# Mutations in a minibinder against a Bacillales helix-turn-helix regulator

The target is a helix-turn-helix transcriptional regulator from Bacillales.

Target sequence: MNGTQIEITPIEHQIIKLIANEQTNKMIAEELNYSQRSIEYHIHTICKKLEVQTRVGVVCKAFQLHILP

Starting binder sequence: SLELLSPKAKKQVKKAIAWARKELREKPGEAENIFKEFGQKLQVIIKKYDPGYSSAMQQSIALSILMRIYKEHMAALAANQ

Predicted starting complex, target first:
């Protein structure tokens, strides 16, 4: 049933990996050639999709969902 | 990152690390849930005992400690294959 799966876009997946690699929003923005404001927006969206509040929460949820190895 | 913590926070974080290491040894099939609980413990401890850090800094410190234990766990799994 497709309605029970969380959809993580390719850019969101890249950002999740960079968060787990302990990069700041500034470093992620530089890596992906985005503004820091765009990265903040994407992280906010990721937090909503994963139902978490924090960067630590993102990483832990990503492990739980096998988004991260 | 432990070096960034107050002495009281460091003491409590070391207890949480010992707890996580023990749980990972005893319940390897529950690693994802153990890391979720470990991350929650770290955030609570740092907010309680080092509230002078910004929220962003508290998250950075917690994540650094979490990822160190995660990498340790992954290395231990690889060594046993």
């Amino acid at each position: 049933m497709n309605g029970t799966q969380i959809e993580i876009t390719p850019i969101e997946h890249q950002i999740i990996k960079l968060i787990a690699n302990e990069q700041t929003n500034k470093m992620i923005a530089e890596e992906l050639n985005y503004s820091q404001r765009s990265i903040e927006y994407h992280i906010h969206t990721i937090c909503k999709k994963l139902e978490v509040q924090t960067r630590v929460g993102v990483v832990c949820k990503a492990f739980q969902l096998h988004i991260l190895p | 990152s432990l070096e960034l913590l107050s002495p009281k926070a460091k003491k409590q974080v070391k207890k949480a690390i010992a707890w996580a290491r023990k749980e990972l040894r005893e319940k390897p099939g529950e690693a994802e849930n153990i890391f979720k609980e470990f991350g929650q413990k770290l955030q609570v401890i740092i907010k309680k005992y080092d509230p002078g850090y910004s929220s962003a800094m508290q998250q950075s410190i917690a994540l650094s400690i979490l990822m160190r234990i995660y990498k340790e766990h992954m290395a231990a799994l690889a060594a046993n294959q």

All structures here are computed predictions, and each outcome comes from assessing the modelled interface rather than from measurement.

Trial 1. The starting binder, the first template, receives N33Q/Q59K. Its Asn33, in helix 2, hydrogen-bonds to target Gln64. Its Gln59, in helix 3, rests against target Thr54 and Val56 and hydrogen-bonds to the backbone of Arg55 and Val56. The variant is far less likely to bind, by the model, and has no reliable placement on the target. Lysine cannot accept a hydrogen bond as an amide can, so the backbone pairing is probably lost, although the longer side chain at 33 may also contribute.

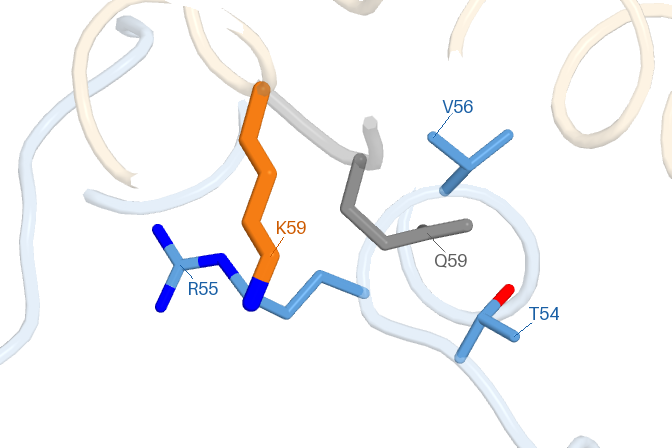
Q59K is shown with the old side chain in gray, the new one in orange, and target Thr54, Arg55 and Val56 in blue. Each close-up shows one of several predicted models, with close polar atoms joined by dashes; the text follows the consensus of the predictions, so the two can differ.

Trial 2. F35W/L66E changes binder Phe35 in helix 2, which grazes target Cys60, and binder Leu66 in helix 3, which lightly meets target Val56, Val59, Cys60 and Phe63. The pair comes out far behind in the prediction, with no convincing bound arrangement. Burying a carboxylate against this nonpolar patch would be costly, and tryptophan may be too bulky, but their effects cannot be separated.

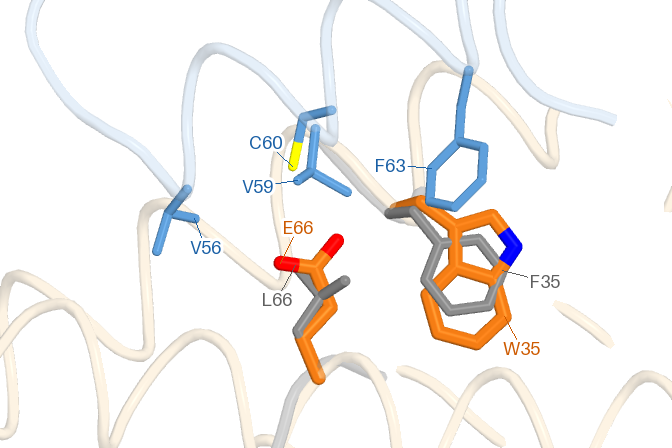
F35W/L66E is laid onto the template's pose beside target Val56, Val59, Cys60 and Phe63.

Trial 3. L66M alone replaces the binder leucine lying just off that nonpolar patch. Binding is predicted to be weaker, and the model cannot place the binder with confidence. Since methionine is also hydrophobic, leucine's branched shape may matter more than its light contacts suggest.

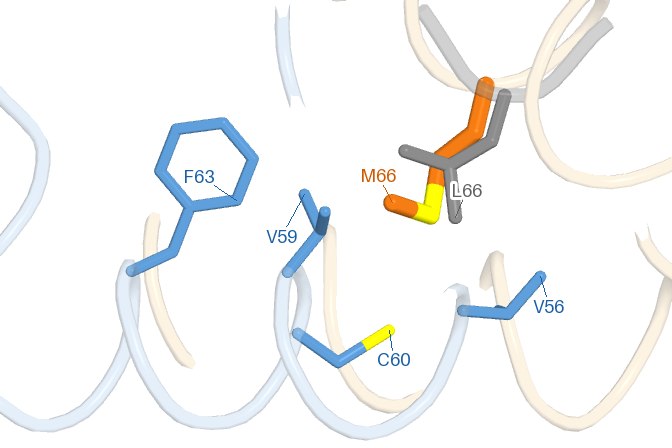
L66M appears with target Val56, Val59, Cys60 and Phe63.

Trial 4. Q43E alters a helix 2 glutamine that hydrogen-bonds to target Thr54 and leans on Val56. This variant is predicted to bind more tightly and becomes the template. Glu43 keeps those interactions and also packs against Thr54. Elsewhere, binder Lys36, Leu63 and Leu66 gain packing with target Gln64, Glu22 and Cys60, respectively. A carboxylate of the same reach plausibly accepts a stronger hydrogen bond from threonine and helps seat the helices.

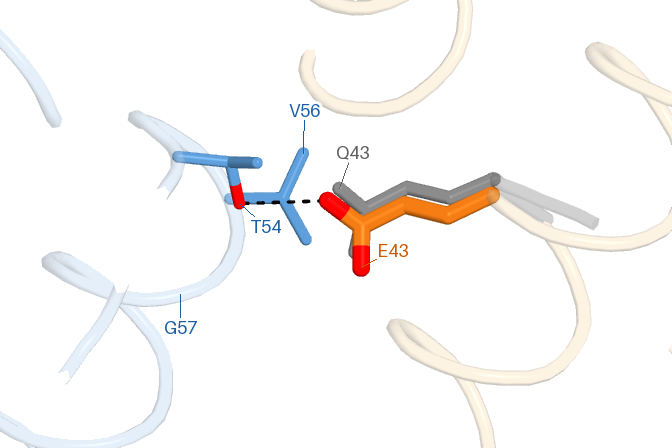
Q43E is drawn beside target Thr54, Val56 and Gly57.

Trial 5. E32S/Q59Y replaces binder Glu32 in helix 2, now lying against target Phe63 and Gln64, and binder Gln59, the partner of the target backbone at Arg55 and Val56. By the model, binding is much less likely, and no dependable complex forms. Tyrosine probably cannot reproduce the glutamine's hydrogen-bond geometry. This echoes trial 1, though neither trial changes position 59 alone.

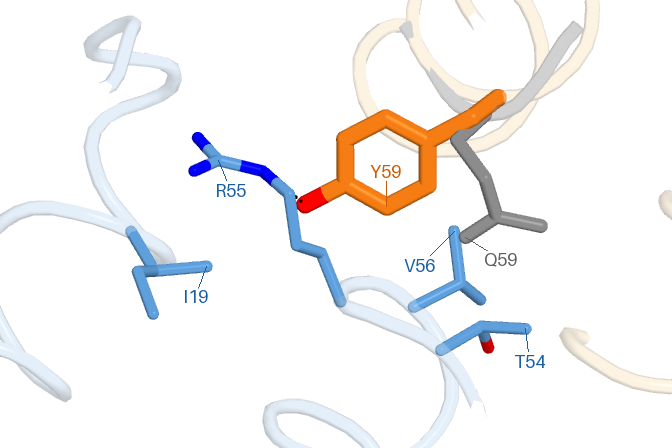
Q59Y is shown among target Ile19, Thr54, Arg55 and Val56.

Trial 6. F35L exchanges the binder ring that skims target Cys60 for a smaller aliphatic side chain. The prediction is about level, and the template stays. Leu35 is similarly peripheral, while binder Lys36 gains packing against Cys60 and binder Leu66 loses it. Aromaticity seems unnecessary at 35.

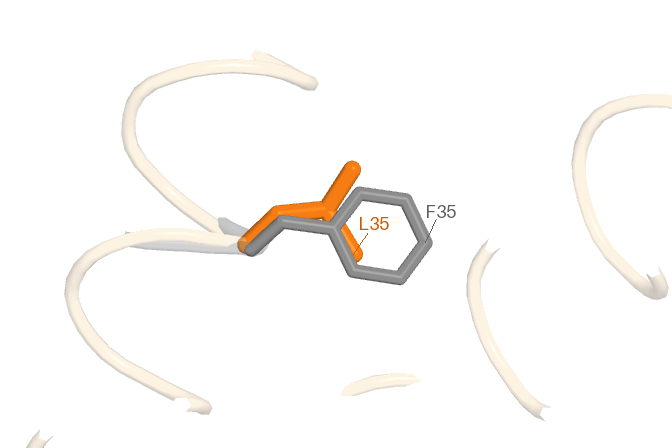
F35L is shown with no target residue near enough to draw.

Trial 7. F35A cuts the same phenylalanine, at the margin of target Cys60, down to a methyl group. The variant comes out behind in the prediction. Its contacts shift just as they do with leucine, so they do not explain the difference. Position 35 may need some bulk to support the binder's own helical packing.

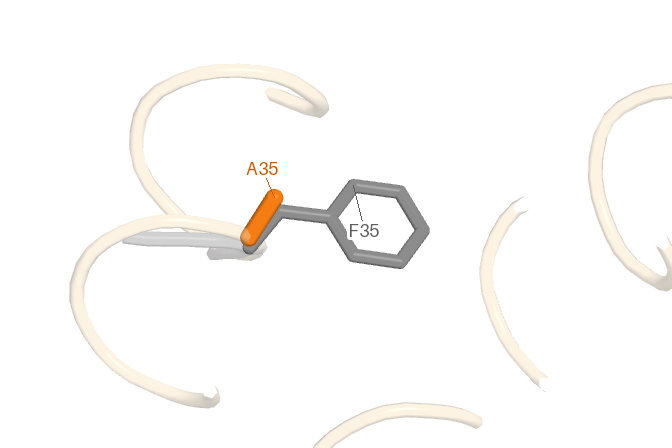
F35A is shown, again with no target residue within drawing range.

Trial 8. K36A shortens a helix 2 lysine that lies against target Gln64. The model finds this variant more likely to bind, and it is carried forward as the template. Ala36 still meets Gln64, although binder Leu66 eases away from target Cys60. Alanine favors a helix and may provide the useful contact without the cost of confining a long, charged chain.

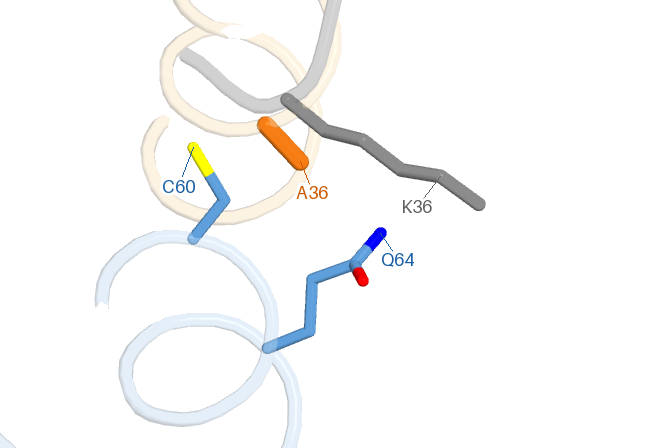
K36A appears beside target Cys60 and Gln64.

Trial 9. N33L/K71I changes binder Asn33, hydrogen-bonded to target Gln64, and Lys71 in helix 3, which just reaches target Glu22. Predicted binding is far weaker. Leu33 only brushes Gln64 and Ile71 finds no consistent partner, although binder Leu66 regains target Cys60. The lost hydrogen bond is a likely cause, but removing a positive charge near Glu22 could matter too.

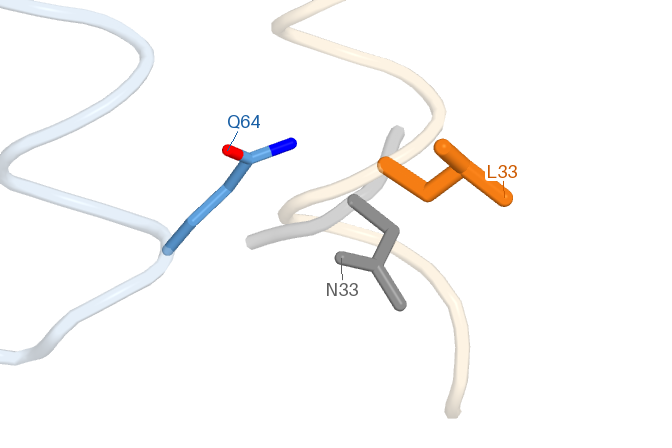
N33L is drawn with target Gln64.

Trial 10. M67N/K71N alters helix 3, where Met67 covers target Ala20, Glu22 and Phe63 and Lys71 grazes Glu22. These mutations leave the design less likely to bind, by the model. Asn67 hydrogen-bonds to Glu22 and the Ala20 backbone, but it no longer covers Phe63. Asn71 has no lasting contact, and binder Leu63 loses its packing against target Ile19. The new polar bonds may not repay the lost nonpolar burial, though the share due to position 71 is unknown.

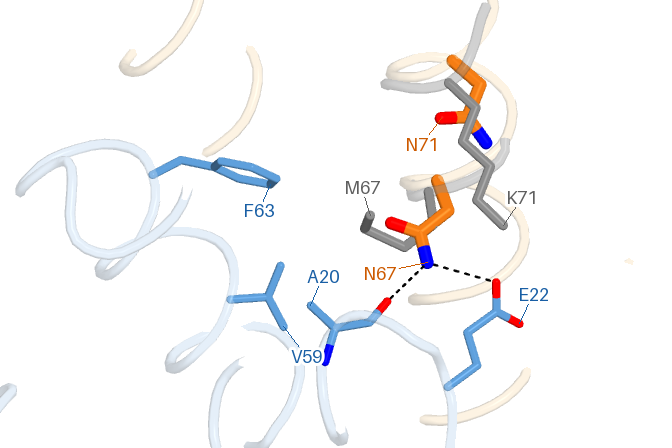
M67N/K71N is shown with target Ala20, Glu22, Val59 and Phe63.

Trial 11. E32M/S64N replaces binder Glu32, which in this template touches target Phe63, Gln64 and His66, and binder Ser64 in helix 3, at the edge of target Glu22. Predicted binding is essentially unchanged, and neither mutation is kept. Met32 packs only against Phe63, while Asn64 hydrogen-bonds to Glu22. A gain may offset a loss, or both changes may matter little.

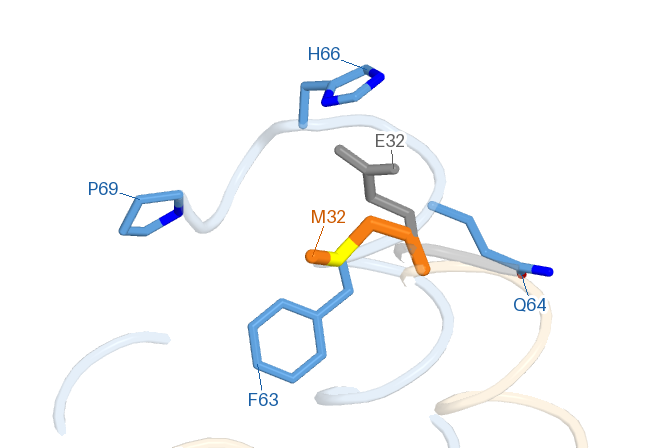
E32M appears with target Phe63, Gln64, His66 and Pro69.

Trial 12. G39Y puts a tyrosine in helix 2, where binder Gly39 makes glancing contact with target Val56 and Cys60. The variant falls far behind in the prediction and has no trustworthy binding geometry. Glycine probably lets the helix approach the target closely, leaving no room for a ring.

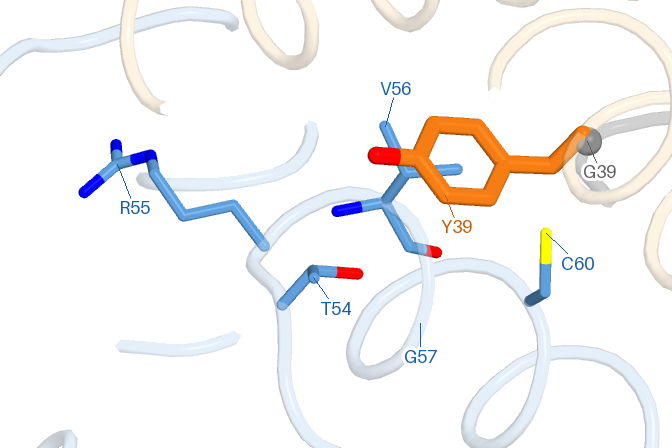
G39Y is overlaid on the template's pose with target Thr54, Arg55, Val56, Gly57 and Cys60.

Trial 13. E32Q removes the charge from the binder residue resting on target Phe63, Gln64 and His66. It comes out neither ahead nor behind in the prediction, so the template stands. Gln32 packs against Phe63 and His66 and hydrogen-bonds to His66 and the target Leu68 backbone. Binder Phe35, Ala36 and Tyr70 gain packing with target Phe63, Cys60 and Pro69, respectively, but binder Asn33 loses its bond to Gln64. That loss may cancel the gains.

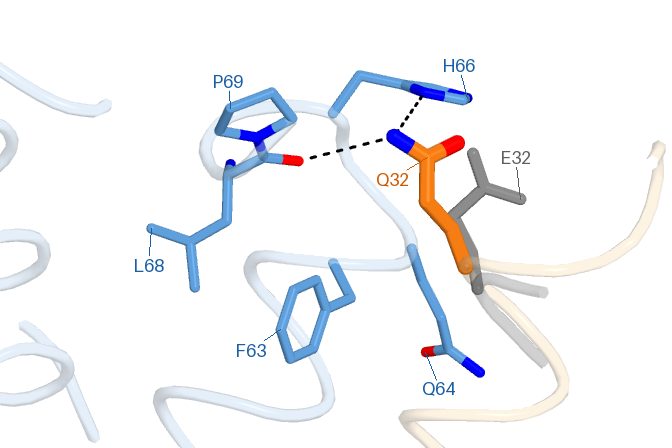
E32Q is drawn among target Phe63, Gln64, His66, Leu68 and Pro69.

Trial 14. F35L/Y70H changes binder Phe35, marginally touching target Cys60, and Tyr70 in helix 3, which lies on target Phe63. The pair is predicted to bind more tightly and becomes the template. His70 keeps the Phe63 contact and hydrogen-bonds to the target Pro69 backbone. Binder Leu35 and Leu66 now also pack against Phe63, and Ala36 against Cys60. The smaller side chains may allow a closer fit. The level result for F35L in trial 6 points toward His70 or the combination, although that trial uses an earlier template.

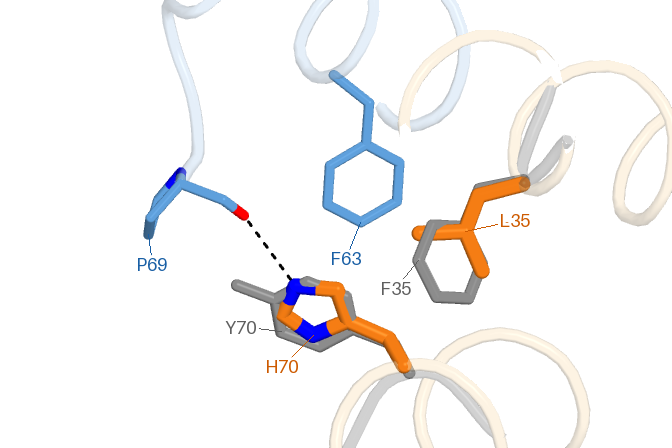
F35L/Y70H is shown beside target Phe63 and Pro69.

Trial 15. E32Y substitutes an aromatic ring for binder Glu32, now in contact with target Phe63 and His66. The design is predicted to bind more weakly. Tyr32 retains both partners and adds packing and a backbone hydrogen bond at target Pro69, so the contacts do not account for the result.

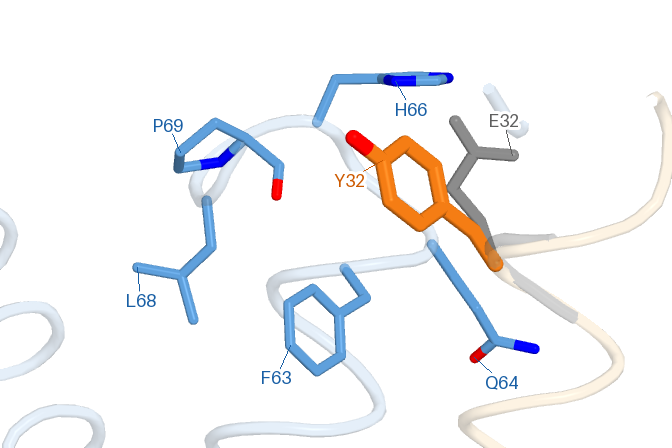
E32Y appears among target Phe63, Gln64, His66, Leu68 and Pro69.

Trial 16. E43H replaces the binder glutamate that hydrogen-bonds to target Thr54 and rests on Val56. Binding becomes far less likely, by the model. His43 only skims Thr54, losing both the bond and the Val56 packing. Its ring probably cannot place a polar atom where glutamate or glutamine can.

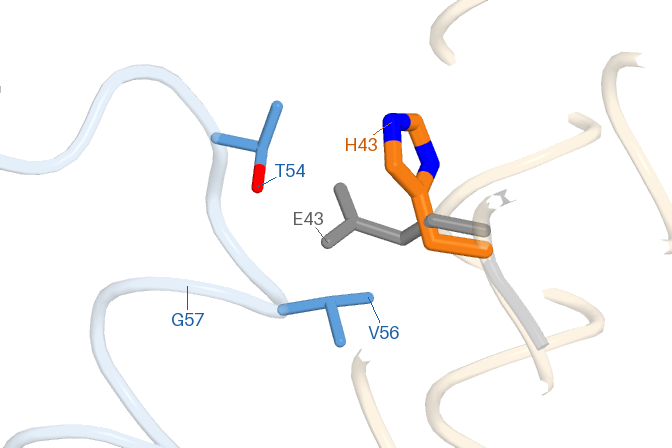
E43H is drawn with target Thr54, Val56 and Gly57.

The best design is the template from trial 14, which carries F35L/K36A/Q43E/Y70H. It comes out far ahead of the starting binder in the prediction, with a confidently modelled interface.

Final binder sequence: SLELLSPKAKKQVKKAIAWARKELREKPGEAENILAEFGQKLEVIIKKYDPGYSSAMQQSIALSILMRIHKEHMAALAANQ

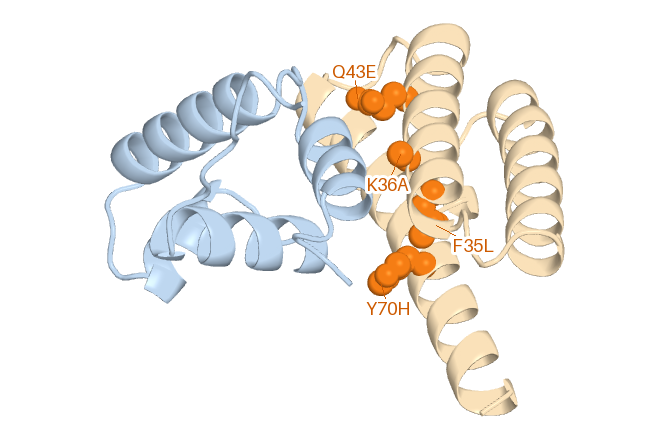
The whole final complex shows the target in pale blue and the binder in pale orange, with side chains that differ from the start as orange spheres.

Against this target, the predictions favor a close nonpolar fit bordered by well-placed hydrogen bonds. Binder Leu35, Leu66, Met67 and His70 gather around target Phe63, while binder Leu63 covers target Ile19, Glu22 and Val59. Small residues, Ala36 and Gly39, suit the stretch of helix 2 that passes target Cys60. The favored polar partners are binder Glu43 for target Thr54, Gln59 for the Arg55 and Val56 backbone, Asn33 for Gln64, and His70 for the Pro69 backbone. The case for positions 33, 59, 67 and 70 rests on modelled contacts and paired mutations.

Among single mutations, the predictions disfavor tyrosine at binder position 32 or 39, histidine at 43, alanine at 35 and methionine at 66. Pairs that replace Asn33 or Gln59, or put a polar side chain at 66 or 67, also fall behind. Extra contacts at position 32 bring no predicted gain, whereas positions that touch the target only lightly can still demand a side chain of a particular size and shape.